The target is a hemerythrin-like domain-containing protein from Rhodospirillales.

Target sequence: MVLFHACLAGAPPMALINWESALEVGVPSIDDDHRNIVAWINDIHAMGAYNFPHKTLIYVIDSLCDYVEHHFRREERAMAACAYNGMEAHKRAHDGFEAHVHKLREQIISDQNAVIGEDVIKGVVNWLADHITGFDALMAVAIRGNAAALAAAEAVPPSKGLILVPTSA

Starting binder sequence: MRKKDKYKILDALERVMSPEEFEAAREAMMRGEPPELPDVEELKKFTMEELRLLIRYQIEAAEERDRNQ

Predicted starting complex, target first:
Amino acid sequence: MVLFHACLAGAPPMALINWESALEVGVPSIDDDHRNIVAWINDIHAMGAYNFPHKTLIYVIDSLCDYVEHHFRREERAMAACAYNGMEAHKRAHDGFEAHVHKLREQIISDQNAVIGEDVIKGVVNWLADHITGFDALMAVAIRGNAAALAAAEAVPPSKGLILVPTSA
Amino acid sequence: MRKKDKYKILDALERVMSPEEFEAAREAMMRGEPPELPDVEELKKFTMEELRLLIRYQIEAAEERDRNQ
């Protein structure tokens, strides 16, 4: 019964746009982070169509949030290493997104029946695409031209409890 | 899902399951069925890759079951 109606009728559409070369910024660790974040968002979107335990959904969302924050610290360390002129504005964009995601997390944690709506996921994907092609693309020019900044980006350890995975496989 | 990816899932499950639970999970996966999902305290011992592979397998197995009904 649930198999025919819930899976087909209730499944959210894929909101992923084409993330290939247009989104690459040319810094390997940052490009890997971006690919993993997009893949993880798509997995969370697909989870909404299936009966995962609510505690598991929260953990997966928390893990993505921690991964994104860890990724933002990677970018900020690289920007600091080359004294990037745009660093303050770029960090403000990171802080704003983190504050927004924190509010969404609180809503989901407080309501066992909460689901992540399609327009929320589309908003997150659109924000990330705009951030990558704007702020990150400009930042990456400075990082690629500075050996210390590039090294700082590449040297960031994985987040606690997670291991960064190259996307080449 | 590729065979080597299924092995990564099984290695992670073996780290957190009793031998009896692991054998049941392995047999379920051999039949193309989803294994019992570990609780959060066990999932914290997974790498991000292992967690994502397990989630993807659960979804794919559920979709395959739905297609066969």

Every structure described here, and every gain, loss or lack of change in binding, is computed rather than measured.

## Design 1

How does the starting binder respond to Val40Phe+Gln69Arg?

Prediction: It is predicted to bind far worse. In the parent, Val40 of helix 3 rests against target Lys55 and Tyr59, while loop residue Gln69 makes no lasting contact. The mutant cannot be placed reliably on the target. Phenylalanine may be too bulky here, but neither mutation is tested alone.

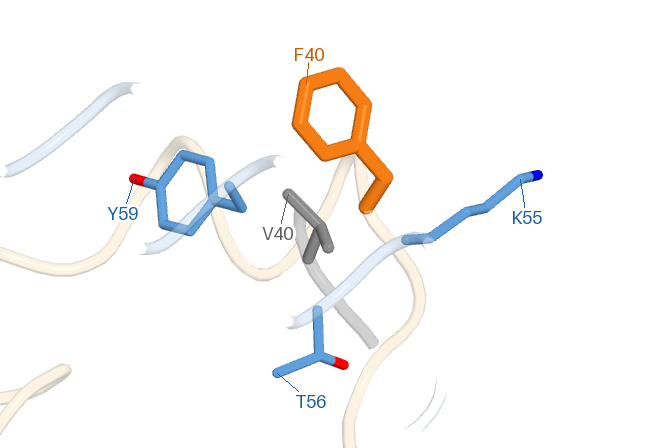
Val40Phe, with the old side chain in gray, the new one in orange, and target Lys55, Thr56 and Tyr59 in blue. Dashes in these pictures mark polar contacts in a single prediction; the description keeps to bonds found in a majority of the models.

## Design 2

What does Phe46Leu do in a binder loop?

Prediction: The calculation favors it, and it becomes the parent. Neither side chain touches the target steadily. Elsewhere, binder Leu37 trades target Thr56 for Phe52, Arg56 loosens from target Asp43, and Glu63 loses its hydrogen bond to target Tyr50. These changes do not readily explain the gain.

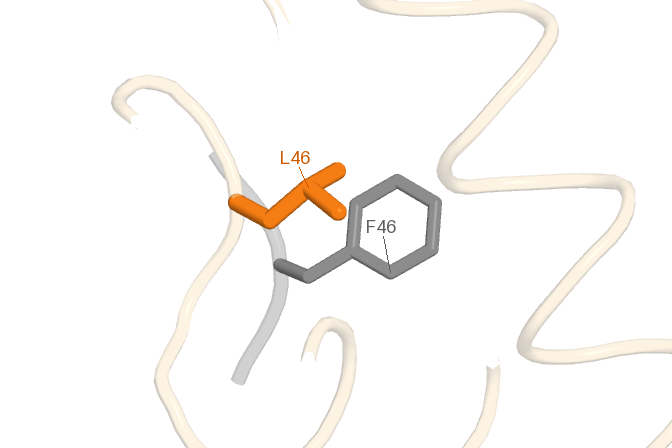
Phe46Leu, with no target residue near enough to draw.

## Design 3

How does Leu37Val+Asp66Val compare with the parent?

Prediction: The pair is strongly disfavored. The shorter loop residue Val37 keeps target Pro53 but exchanges Phe52 for Thr56, possibly giving up useful hydrophobic contact. In helix 4, position 66 loses its faint touch on target Tyr50.

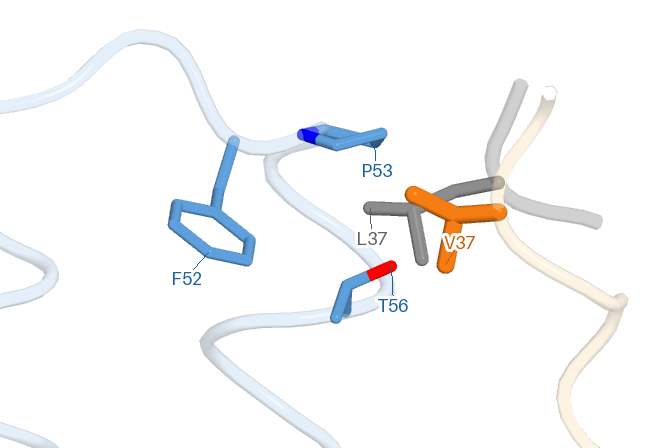
Leu37Val beside target Phe52, Pro53 and Thr56.

## Design 4

What follows from Val40Thr+Lys44Leu in helix 3?

Prediction: Much weaker binding is expected. Both original residues lie against target Tyr59, and the mutant has no dependable bound structure. Disturbed packing around that ring is a plausible cause.

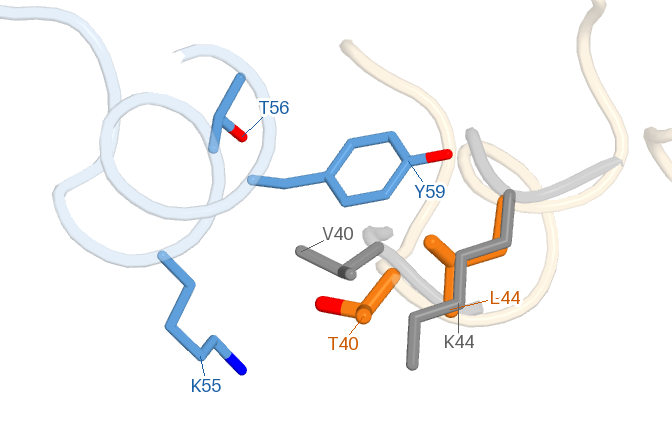
Val40Thr+Lys44Leu laid onto the parent's pose, near target Lys55, Thr56 and Tyr59.

## Design 5

Does the extra carbon of Val40Ile matter?

Prediction: Yes, this design is predicted to bind far worse. Ile40 still meets target Lys55 but loses Tyr59. Both side chains are hydrophobic and branched, so the position appears sensitive to size.

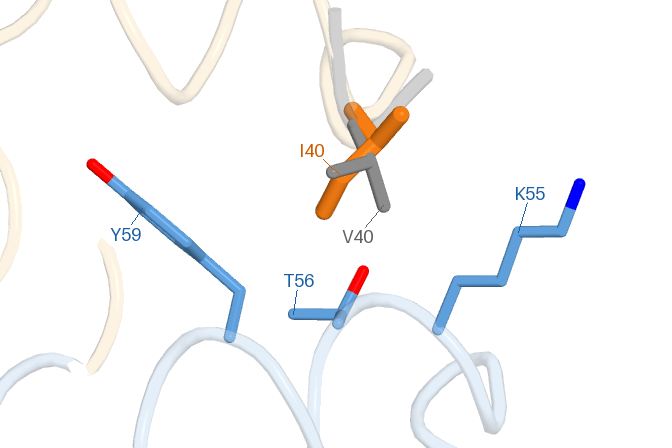
Val40Ile with target Lys55, Thr56 and Tyr59.

## Design 6

How does Ile55Val+Glu63Gln fare in helix 4?

Prediction: The calculation strongly disfavors it. Val55 keeps target Met47 and Phe52 but no longer reaches Val60. Gln63 stays against target Tyr50, adds a hydrogen bond to it, and swaps target Pro12 for Pro13. A hydrophobic gap at Val60 might outweigh the new bond, though losing the glutamate's charge could also matter.

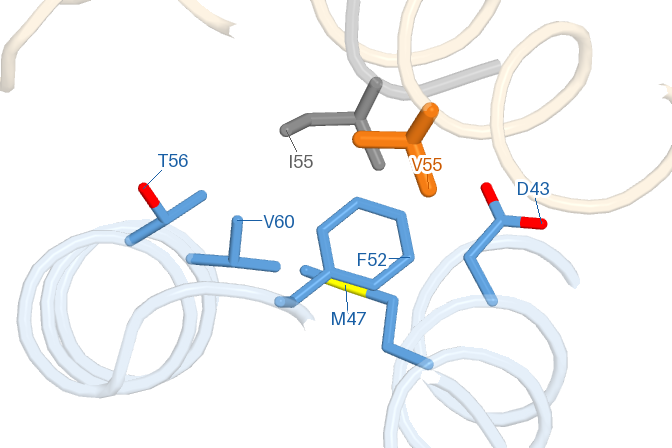
Ile55Val among target Asp43, Met47, Phe52, Thr56 and Val60.

## Design 7

What is the effect of Lys44Leu+Glu49Thr?

Prediction: Computed binding is far worse. In the parent, Lys44 lies against target Tyr59, and Glu49 of helix 4 grazes target Lys160. Both charges are removed, but without a trustworthy model of the mutant complex, the loss cannot be traced to a contact.

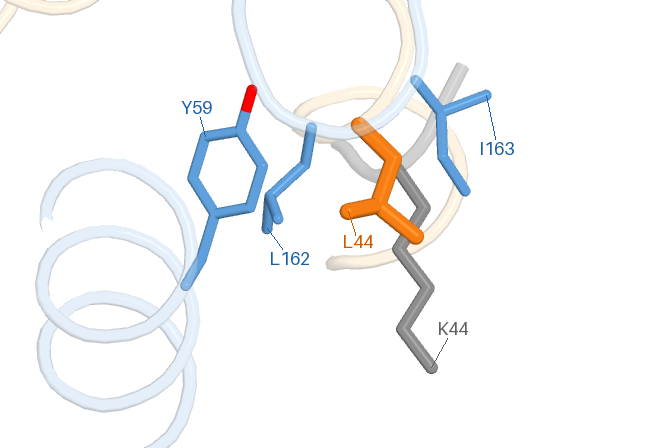
Lys44Leu near target Tyr59, Leu162 and Ile163.

## Design 8

What does Val40Thr do on its own?

Prediction: It is heavily disfavored. Thr40 loses target Tyr59 and only brushes Lys55. Threonine resembles valine in shape but replaces a methyl with a hydroxyl, suggesting that this spot needs nonpolar character as well as a particular size.

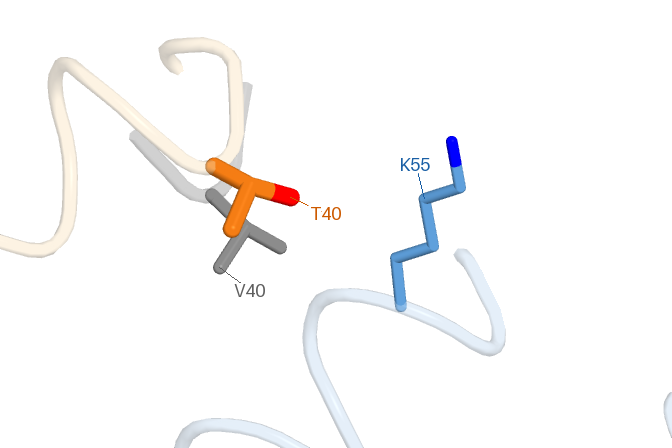
Val40Thr near target Lys55, with the parent laid onto the new pose.

## Design 9

Which way does Val40Leu+Arg56Tyr move the design?

Prediction: It is predicted to bind much worse, and no convincing bound arrangement emerges. Leucine may fit poorly where valine meets target Lys55 and Tyr59, in line with the other replacements there. However, helix 4 also loses a positive charge that lightly touches target Asp43.

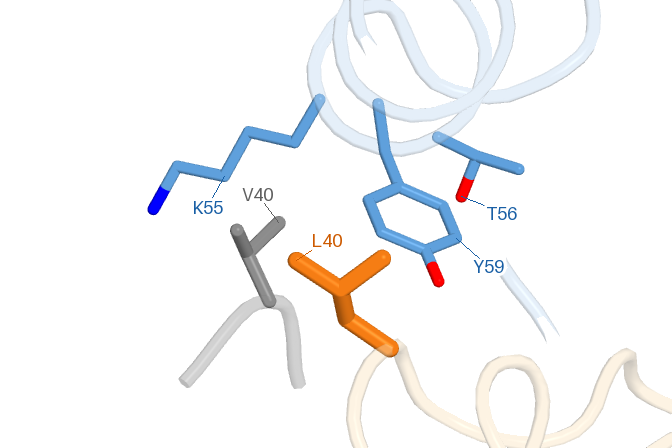
Val40Leu beside target Lys55, Thr56 and Tyr59.

## Design 10

What happens with Lys44Leu+Glu49Phe?

Prediction: The calculation strongly disfavors this pair. Hydrophobic side chains replace charged ones beside target Tyr59 and Lys160, and the binder's placement becomes uncertain. Every design containing Lys44Leu behaves this way, which casts suspicion on that mutation without isolating it.

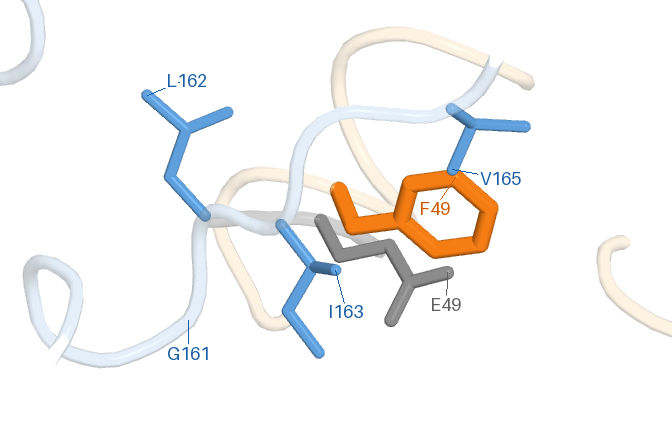
Glu49Phe near target Gly161, Leu162, Ile163 and Val165.

## Design 11

What comes of Ile59Val+Ala62Gln in helix 4?

Prediction: Predicted binding falls sharply. Val59 retains target Ala46, Tyr50 and Phe52 but loses Asp43, while Gln62 touches Tyr50 as alanine does. Either the shorter reach at 59 or the polar group at 62 could be responsible.

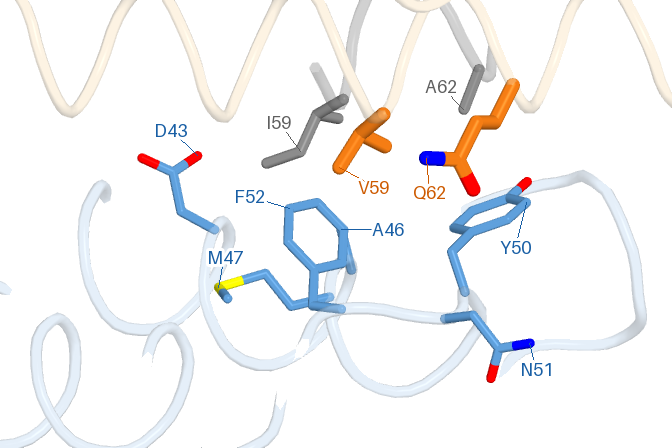
Ile59Val+Ala62Gln with target residues including Asp43, Ala46, Tyr50 and Phe52.

## Design 12

How do the conservative mutations Leu37Ile+Gln58Asn fare?

Prediction: The design is predicted to bind worse. Ile37 keeps target Phe52 but moves from Pro53 to Thr56, and the shorter Asn58 in helix 4 still meets Phe52. The fit around that ring may be poorer, though the contacts show no clear cause.

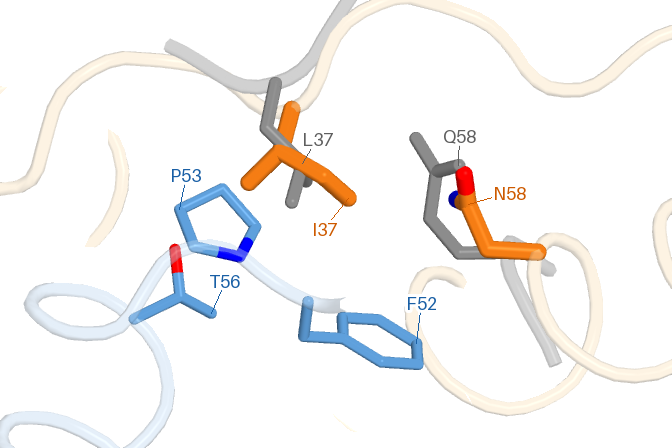
Leu37Ile+Gln58Asn beside target Phe52, Pro53 and Thr56.

## Design 13

What do the tyrosines of Phe22Tyr+Met48Tyr do?

Prediction: This design is predicted to bind better and becomes the parent. Met48 of helix 4 touches target Trp40 and Tyr67. Tyr48 keeps these, adds target Ser63, Lys160, Leu162 and Leu164, and hydrogen-bonds to the backbone of Tyr67. Its own backbone also bonds to that of Leu162, although binder Leu51 loses target Trp40.

A large ring with a polar tip seems to suit this partly aromatic site. Position 22 in helix 2 has no steady contact before or after, so Tyr48 is the likelier contributor, though it is not tested alone.

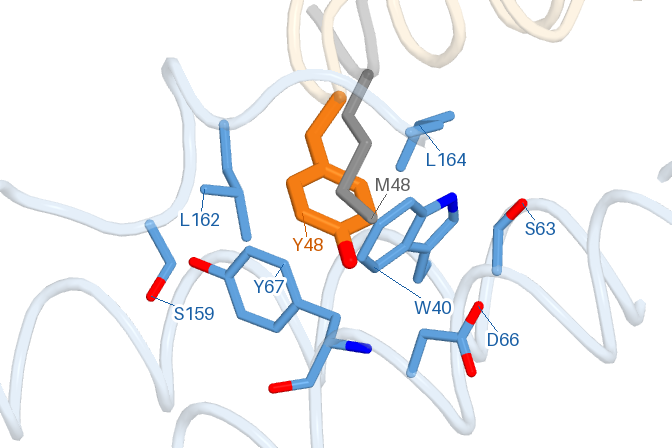
Met48Tyr among target residues including Trp40, Ser63, Tyr67, Leu162 and Leu164.

## Design 14

How does the parent respond to Leu46Met+Arg52Gln?

Prediction: The result is strongly disfavored. Arg52 of helix 4 forms a salt bridge with target Asp43 and leans on Ala39 and Trp40, whereas neutral Gln52 only skims them. Met46 loses leucine's light contact with target Ile163 and Leu164, and the binder shifts position. The broken salt bridge is a likely cause, but the two effects are not separated.

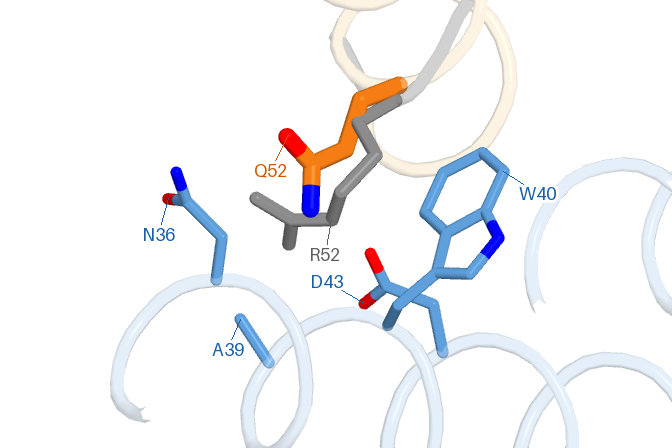
Arg52Gln with target Asn36, Ala39, Trp40 and Asp43.

## Design 15

What about Leu46Phe+Ala62Leu, which restores the starting residue at 46?

Prediction: The calculation favors it, and both mutations are carried forward. Ala62 touches only target Tyr50, while Leu62 also reaches Phe52, plausibly covering more aromatic surface. Phe46 merely brushes target Leu162 and Ile163. Elsewhere, binder Leu51 regains target Trp40, while binder Tyr48, Ile55 and Ile59 lose packing against target Leu162, Phe52 and Tyr50, respectively. Neither mutation can take sole credit.

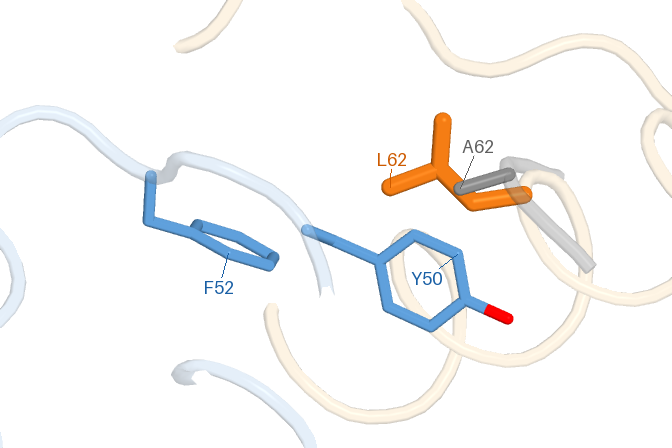
Ala62Leu beside target Tyr50 and Phe52.

## Design 16

How does Phe46Leu+Asp66Ala compare with this parent?

Prediction: Computed binding is about the same, and the parent is kept. Only glancing contacts disappear, from binder position 46 to target Leu162 and Ile163 and from 66 to target Tyr50. The earlier benefit of Phe46Leu is not apparent in this combination.

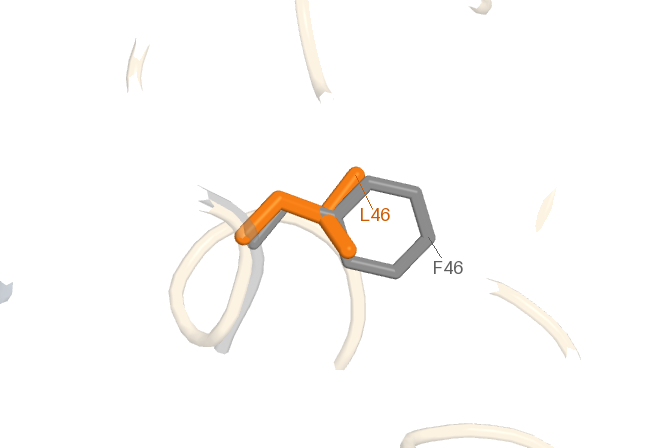
Phe46Leu, with no target residue close enough to appear.

## What the predictions favor

The best overall is design 15, which differs from the start by Phe22Tyr+Met48Tyr+Ala62Leu. It is predicted to bind far better than the starting binder, with a confidently modelled interface.

Final binder sequence: MRKKDKYKILDALERVMSPEEYEAAREAMMRGEPPELPDVEELKKFTYEELRLLIRYQIEALEERDRNQ

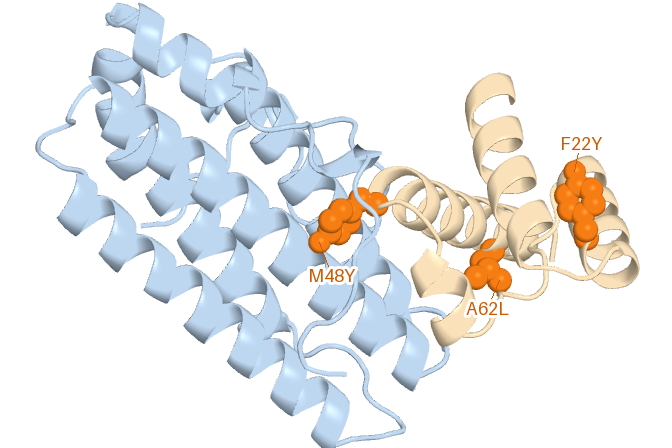
The final complex, with the target pale blue, the binder pale orange, and side chains that differ from the start as orange spheres.

Binder helix 4 carries most of the modelled interface. The predictions favor tyrosine at 48, against target Trp40, Tyr67 and Leu164, with the backbones of binder Tyr48 and Glu49 bonded to those of target Leu162 and Lys160. They also favor keeping Arg52 and Arg56, which both form salt bridges with target Asp43. Further along, the sizeable hydrophobic side chains of Ile55, Ile59 and Leu62 cover target Ala46, Met47, Tyr50, Phe52 and Val60, flanked by binder Leu37, Gln58 and Glu63.

In helix 3, Val40, Leu43 and Lys44 gather around target Tyr59. The clearest preference is for small, nonpolar valine at 40, since isoleucine and threonine are each strongly disfavored alone. On the weaker evidence of paired mutations, the predictions also argue against leucine at 44, neutralizing Arg52, replacing Leu37, and shortening the side chains at 55, 58 or 59.